User: I have a nanobody designed against a YlxR domain-containing protein from Cyanophyceae.

Target: MALKLHRRCVSCQSVALRDSFWRIVRVPIAQDHQILGDRDSKQFQIQLDDGIGRSAYLCKNLDCLQIAQKKNRLGRSLRTHIPPEIFDILKARL

Starting nanobody: QVQLVESGGGLVQPGGSLRLSCAASGFTFSTALMTWVRQAPGKGPEWIADIYKNLPVYRDDSTKGRFTISRDNAKNTLYLQMTSLKPEDTALYYCTAKLFDPETKDITSEYRGPGTQVTVSS

Here is the predicted structure of the unmutated complex.
């Protein structure tokens, strides 16, 4: 039986099974227009709990959410700009 | 007085497309967090995508690149464009709205529409 992988919260650094966190995923944006192939793969969007790409993990509580917002923990971990609306969406899911 | 009314569902063959609409009234649409959710028989609800202000957020990798959420604030309407439909997309699709207190960001209200059925079958 394979063990589930453990992850670390970007805010409080606690370690737990992956499924206990919100997973915030940086996913390349696919485009279907005249742009020359995959050169636009450097543009990203944010997905929650699913997707393929660089991921950051966050405890599902207000304290860790507020730390992540104030200290830019998601942006630093994902190496991309985090739209501030993400935090409002996550708060609505508590 | 709040209403959310979905439309655009129906029977479609695999590989087909549908655009779902959710017409909203009775609240300030432009600042609401709007969500598409689907539920197949015997399964729990599955959030497909959120849109808050100008930011769409997608959750279900199984719909990756096939579904697009958008909103038209002038028409108080939420959309879900679905393409390359598969039998596993068969479900009741409904929209939800969450309203926030602008200062505290607490949810003040939550609404759900009755849904529109999407059936993908040969």

How does it sit on the target?

Model: The starting design has no reliably predicted placement. All structures and effects on binding here are a model's predictions, presumably sensible guesses, and none is measured. Numbering runs sequentially along each chain, without an antibody scheme. Each variant is compared with its parent, the best design up to that point.

User: What does mutating the binder's Phe100 to Lys do?

Model: Phe100 is in CDR3, with no contacts that can be assigned. The mutation is expected to hurt. The variant's placement is also uncertain, so contacts offer no explanation.

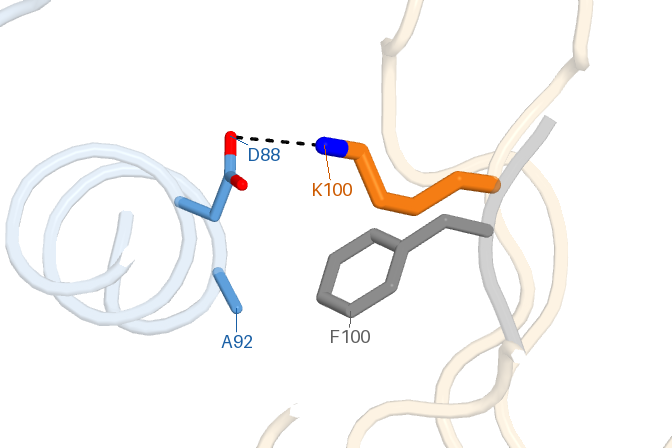
Phe100 to Lys, with the old side chain gray, the new one orange, and target Asp88 and Ala92 blue. Throughout, dashed lines are the polar contacts of just the one model drawn; only those that persist from model to model count as bonds in the text.

User: And Leu55 to Arg?

Model: The partners of this CDR2 leucine are likewise unknown. Arginine is expected to hurt, and the parent stays. No clear pose emerges to show whether its charge or its length is responsible.

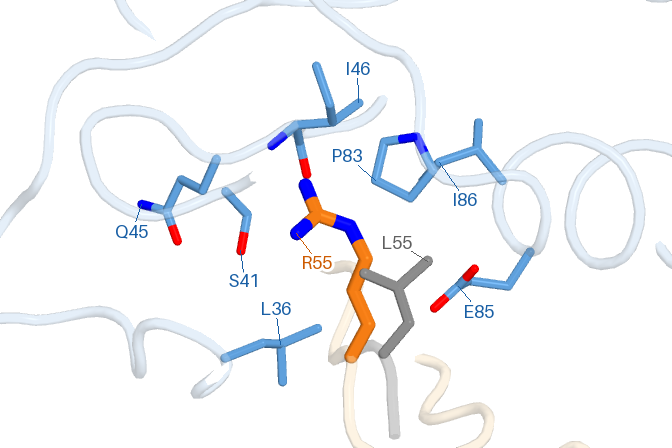
Leu55 to Arg, with target residues including Pro83, Glu85 and Ile86.

User: What about Glu103 to Pro?

Model: Glu103, in CDR3, has no assignable partners either. Proline is expected to help, and this variant becomes the parent. The nanobody now takes a definite pose, although Pro103 makes no consistent contact with the target. The benefit may be indirect, from restricting the loop's backbone or removing a negative charge.

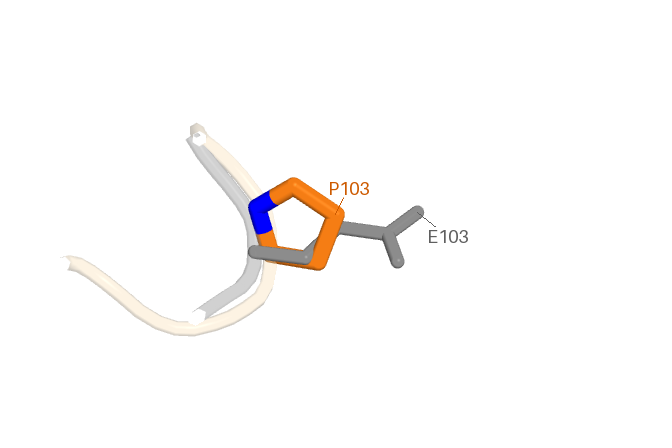
Glu103 to Pro, with no target residue near enough to draw.

User: Suppose Tyr52 to Phe comes with Ile107 to Leu?

Model: Tyr52 in CDR2 lies against the target's helical residues Glu85, Asp88 and Ile89, while Ile107 in CDR3 meets target Ala92. The pair is expected to hurt badly and is dropped. The pose becomes uncertain, even though one mutation only removes a hydroxyl and the other moves a branch point. This variant cannot separate their effects.

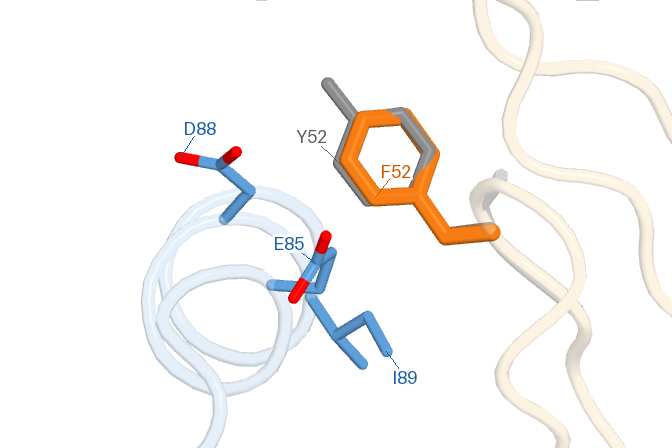
Tyr52 to Phe, laid onto the parent's pose beside target Glu85, Asp88 and Ile89.

User: How about Leu55 to Gln with Ile107 to Val?

Model: Leu55 rests on target Pro83, Glu85 and Ile86, where a loop meets the helix, and Ile107 on target Ala92. Together the mutations are expected to help, so both carry forward. The new residues keep the same partners. Elsewhere, binder Trp47 gains contact with target Leu48 and binder Asp50 with target Ile89, while binder Phe100 leaves target Asp88. The interface may settle more comfortably, but neither mutation can claim the credit alone.

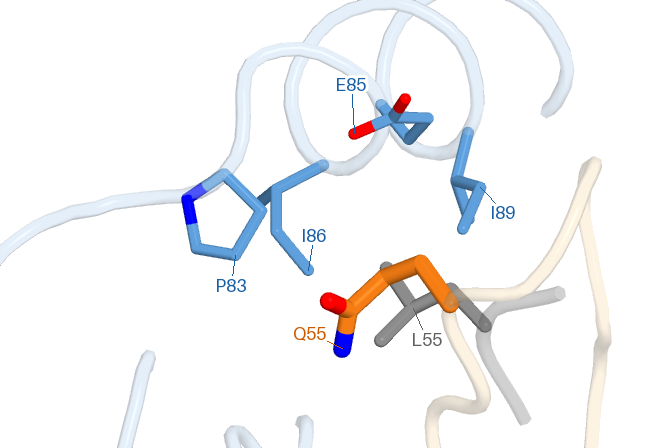
Leu55 to Gln, with target Pro83, Glu85, Ile86 and Ile89.

User: What happens with Val57 to Tyr?

Model: Val57 in CDR2 touches two hydrophobic target residues, Leu48 on a strand and Ile89 on the helix. Tyrosine is expected to hurt and is not kept. It also reaches target Ile86, but the pose shifts. Binder Tyr52 and Lys98 gain hydrogen bonds and Phe100 regains target Asp88, while binder Trp47, Asp50 and Gln55 lose their packing against target Leu48, Ile89 and Pro83, respectively. The ring probably needs more room than this spot offers.

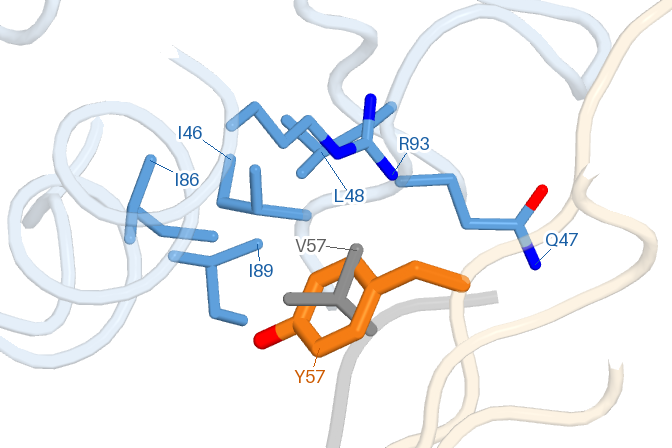
Val57 to Tyr, with target residues including Leu48, Ile86 and Ile89.

User: And Tyr52 to Asp plus Arg59 to Tyr?

Model: Tyr52 covers target Glu85, Asp88 and Ile89, and Arg59, also in CDR2, grazes target Gln47, Leu48 and Asp49. This combination is expected to hurt severely, leaving no dependable pose. An aspartate facing two acidic residues could be repelled, though the mutation at 59 may contribute too.

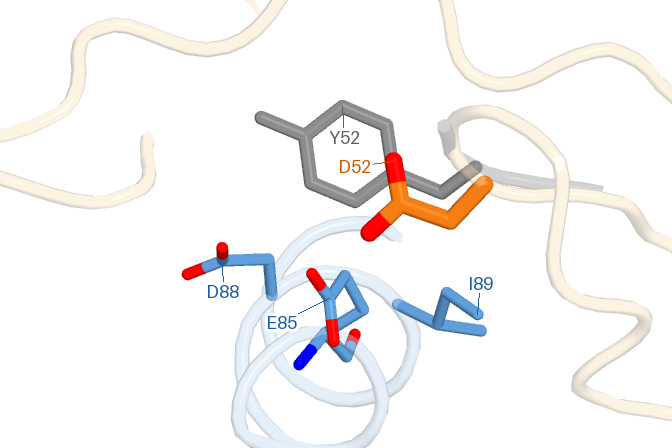
Tyr52 to Asp, overlaid on the parent's pose with target Glu85, Asp88 and Ile89.

User: What does Gln55 to Trp do?

Model: Gln55 sits against target Pro83, Glu85 and Ile86. Tryptophan is expected to hurt a great deal, and the nanobody can no longer be placed reliably. A rigid double ring may be too bulky for a site that accepts leucine and glutamine.

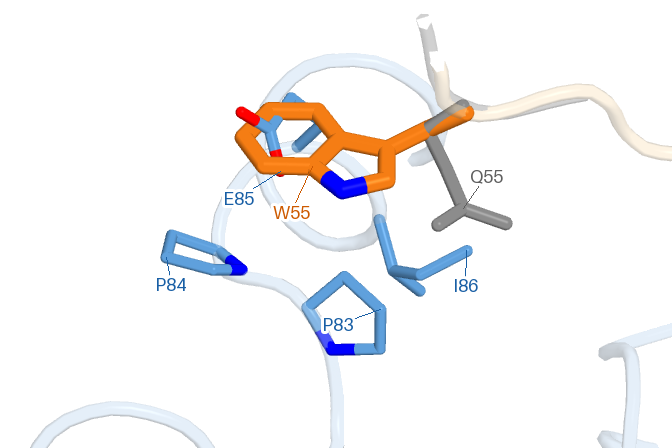
Gln55 to Trp, laid onto the parent's pose with target Pro83, Pro84, Glu85 and Ile86.

User: What if Gln55 to Trp is paired with Tyr58 to Asn?

Model: Gln55 has those same partners. Tyr58 in CDR2 leans on target Gln45, and its backbone hydrogen-bonds to the backbone of target Leu48. The pair is expected to hurt greatly, with the pose unresolved. Tryptophan alone already does that, so this says little about asparagine.

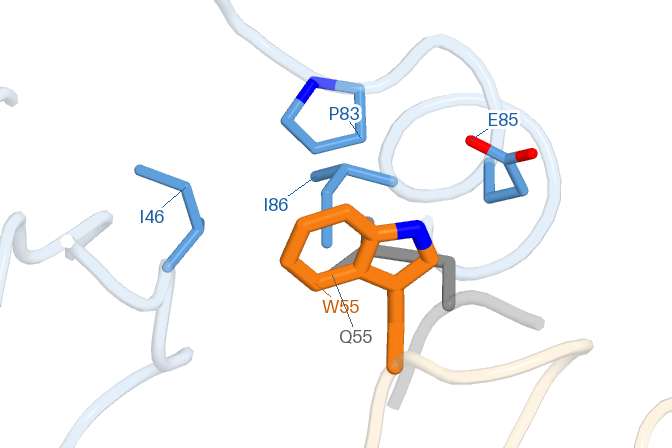
Gln55 to Trp, with target Ile46, Pro83, Glu85 and Ile86.

User: How does Tyr52 to Phe fare with Phe100 to Asp?

Model: Tyr52 contacts target Glu85, Asp88 and Ile89, and Phe100 contacts target Ala92. These mutations are expected to hurt substantially, and no trustworthy pose remains. Losing the tyrosine hydroxyl could matter, as could putting a charge against alanine's methyl group, but neither is isolated.

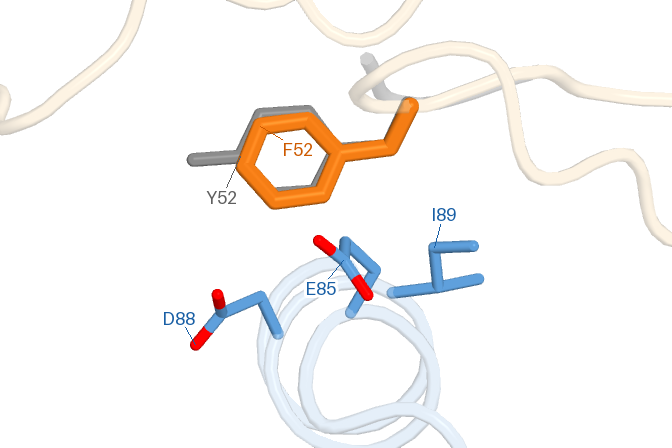
Tyr52 to Phe, superimposed on the parent's pose with target Glu85, Asp88 and Ile89.

User: What about the binder's Asp50 to Trp?

Model: This CDR2 aspartate touches target Ile89 and forms a salt bridge with target Arg93. Replacing it is expected to hurt sharply. The placement turns uncertain, plausibly because tryptophan removes the charge pairing and crowds the helix.

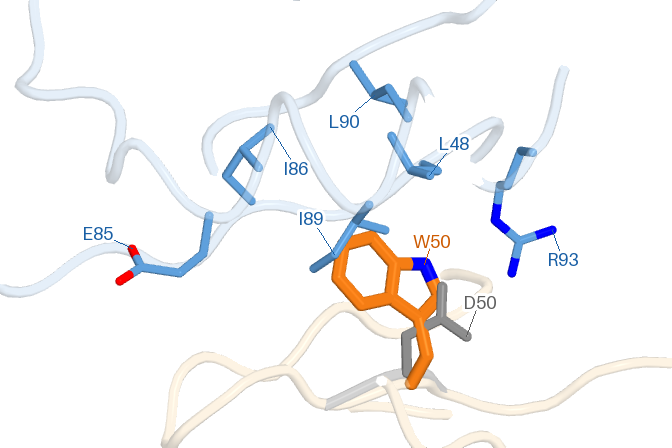
Asp50 to Trp, laid onto the parent's pose with target residues including Leu48, Ile89 and Arg93.

User: And Arg59 to His?

Model: Arg59 only brushes target Gln47, Leu48 and Asp49. Histidine is expected to hurt badly, with no settled pose. Such light contacts hardly explain the size of the loss, though a long, positive side chain may complement target Asp49 in a way that the shorter, mostly neutral histidine cannot.

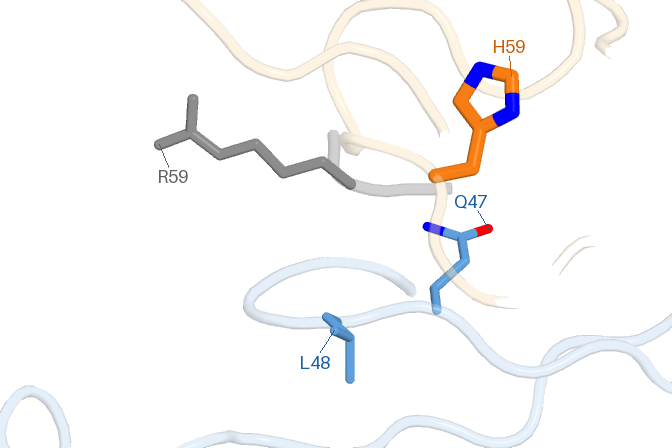
Arg59 to His, overlaid on the parent's pose with target Gln47 and Leu48.

User: What comes of Tyr58 to Arg?

Model: Tyr58 lies on target Gln45 and shares a backbone hydrogen bond with target Leu48. The mutation is expected to hurt severely, and the pose is no longer clear. Arginine has the same backbone groups, so the aromatic ring may be what holds this segment against the target's strand.

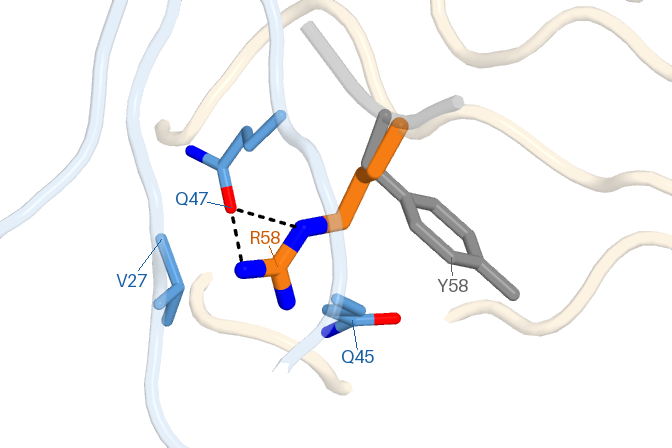
Tyr58 to Arg, with target Val27, Gln45 and Gln47.

User: How about Arg59 to His together with Lys105 to Gly?

Model: Arg59 skims target Gln47, Leu48 and Asp49, while Lys105 in CDR3 forms a salt bridge with target Asp88. The two are expected to hurt greatly, leaving the placement in doubt. Glycine cannot make that bridge, but His59 is so unfavorable alone that glycine's share is unknown.

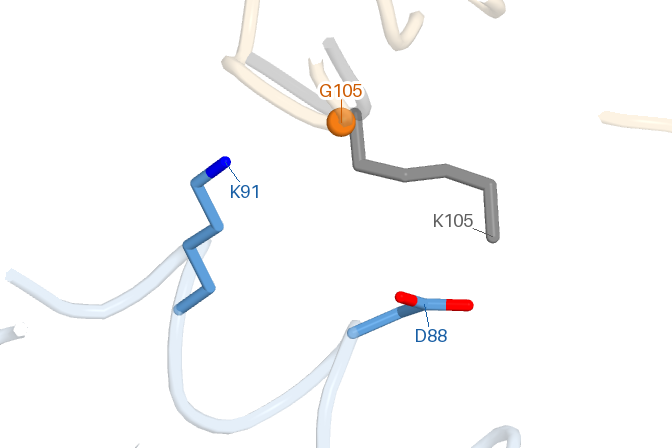
Lys105 to Gly, laid onto the parent's pose with target Asp88 and Lys91.

User: And Tyr52 to Asp with Arg59 to Thr?

Model: Tyr52 rests on target Glu85, Asp88 and Ile89, with Arg59 lightly against target Gln47, Leu48 and Asp49. This pair is expected to hurt a great deal and yields no reliable pose. Both mutations make the binder more negative near acidic target residues, a plausible cause that cannot be pinned on either one.

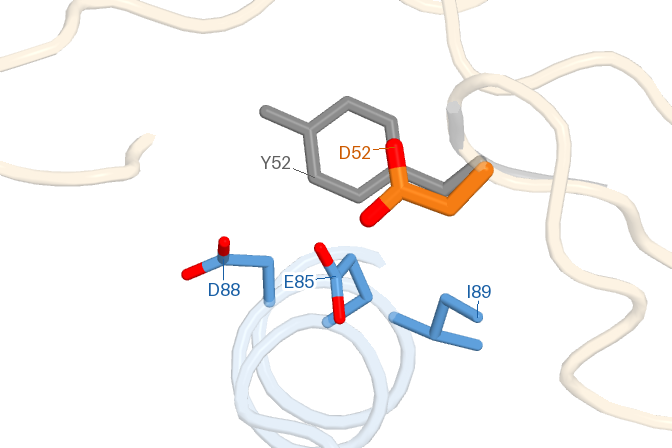
Tyr52 to Asp, superimposed on the parent's pose with target Glu85, Asp88 and Ile89.

User: What does Val107 to Leu do alone?

Model: Val107 sits against target Ala92. Leucine is expected to hurt heavily, and the pose becomes indefinite. Isoleucine and valine both support a pose and both branch at the beta carbon, so shape probably matters here. Leucine could also account for the earlier loss when paired with Tyr52 to Phe.

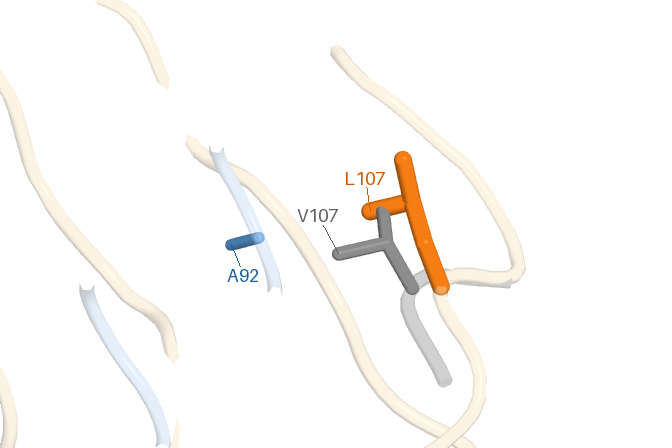
Val107 to Leu, with target Ala92.

User: What about Phe100 to Leu?

Model: Phe100 also rests on target Ala92. Leucine is expected to help and joins the parent. It only grazes Ala92, and binder Lys105 trades its salt bridge with target Asp88 for simple packing. Those contacts do not explain the gain. Perhaps a smaller hydrophobic residue fits the loop better, whereas both variants with a charge here fare worse.

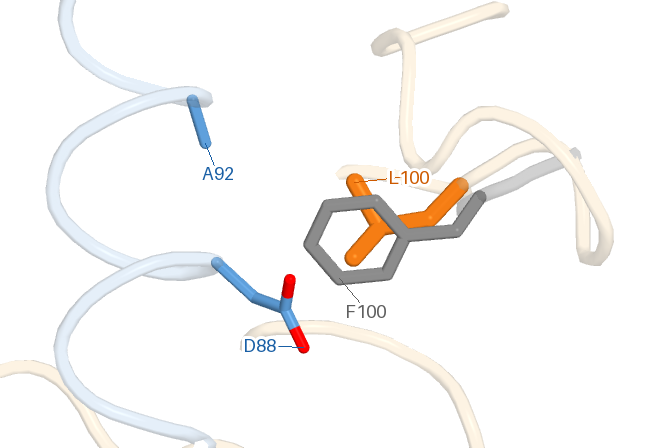
Phe100 to Leu, with target Asp88 and Ala92.

User: And Lys98 to Gln?

Model: Lys98 in CDR3 makes only glancing contact with target Ala92. Glutamine is expected to hurt badly, with no convincing pose. That contact alone is a poor explanation, but lysine's reach and charge may suit backbone carbonyls near the end of the target's helix.

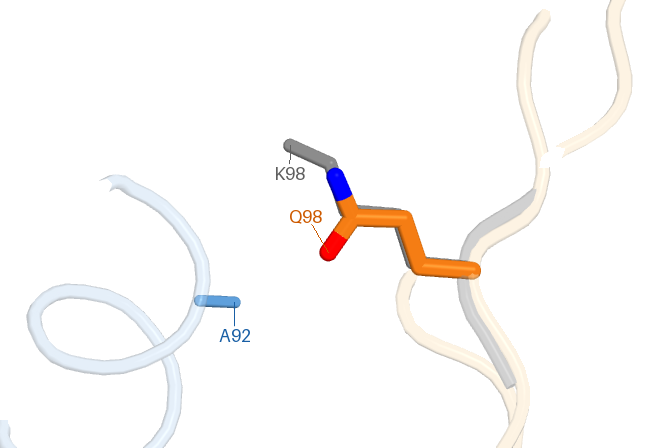
Lys98 to Gln, laid onto the parent's pose with target Ala92.

User: How does Gln55 to Leu fare with Pro103 to Val?

Model: Gln55 touches target Pro83, Glu85 and Ile86, while Pro103 has no lasting target contact. The pair is expected to help greatly, and both are kept. Leu55 retains those partners, and Val103 still has no steady one. Binder Tyr52 gains a hydrogen bond to target Asp88, and binder Val57 adds target Gln47 and Ile86. Binder Trp47 loses its packing on target Leu48 and Arg93, as does binder Asp50 on target Ile89.

Leucine may suit the nonpolar proline and isoleucine, and valine may reshape CDR3. However, the reverse mutation at 55 also belongs to a favorable pair, so leucine's advantage over glutamine is unproven.

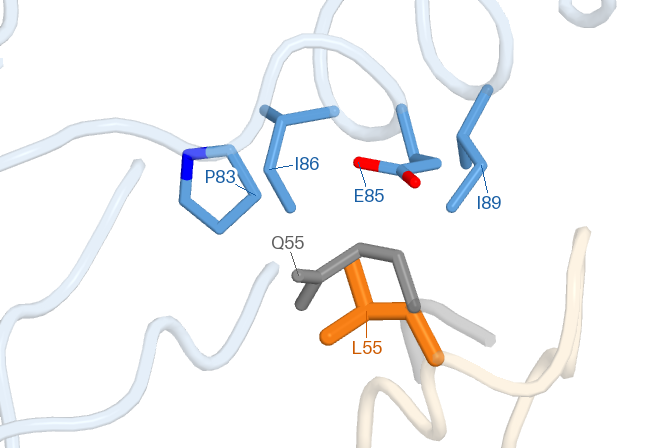
Gln55 to Leu, with target Pro83, Glu85, Ile86 and Ile89.

User: Which design is best overall, and what does this target want?

Model: The best is that variant: QVQLVESGGGLVQPGGSLRLSCAASGFTFSTALMTWVRQAPGKGPEWIADIYKNLPVYRDDSTKGRFTISRDNAKNTLYLQMTSLKPEDTALYYCTAKLLDPVTKDVTSEYRGPGTQVTVSS

It differs from the start by Phe100 to Leu, Glu103 to Val and Ile107 to Val. It is predicted to bind far better, with a confidently modelled interface.

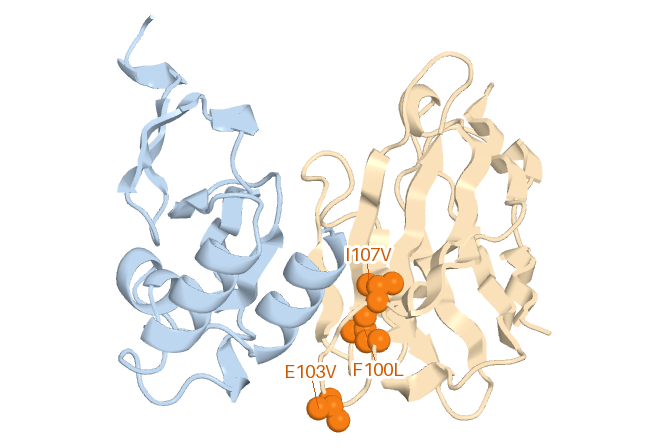
The whole final complex, with the target pale blue, the binder pale orange and the side chains that differ from the start as orange spheres.

The predictions favor a CDR2 that spans the target's helix and strand. On the helix, they favor binder Tyr52, whose ring packs while it hydrogen-bonds to target Asp88, and a small acidic residue at binder position 50. Binder position 55 suits a medium-sized, uncharged side chain, and 57 a compact hydrophobic one between target Leu48 and Ile89. Along the strand, they favor aromatic Tyr58, with its backbone bond to target Leu48, and positive Arg59, which in the best design forms a salt bridge with target Asp49. Framework residues Asp61 and Lys64 add hydrogen bonds to target Gln47.

In CDR3, the predictions favor Lys98, which hydrogen-bonds to the backbone of target Ala92, and beta-branched Val107 against that same alanine, while binder Asp106 pairs with target Lys91. Leucine at 100 and proline or valine at 103 appear useful despite little direct contact.

They disfavor large rings at binder positions 50, 55 and 57, arginine at 55 or 58, lysine at 100, leucine at 107, and giving up the long, positive side chains at 59 and 98.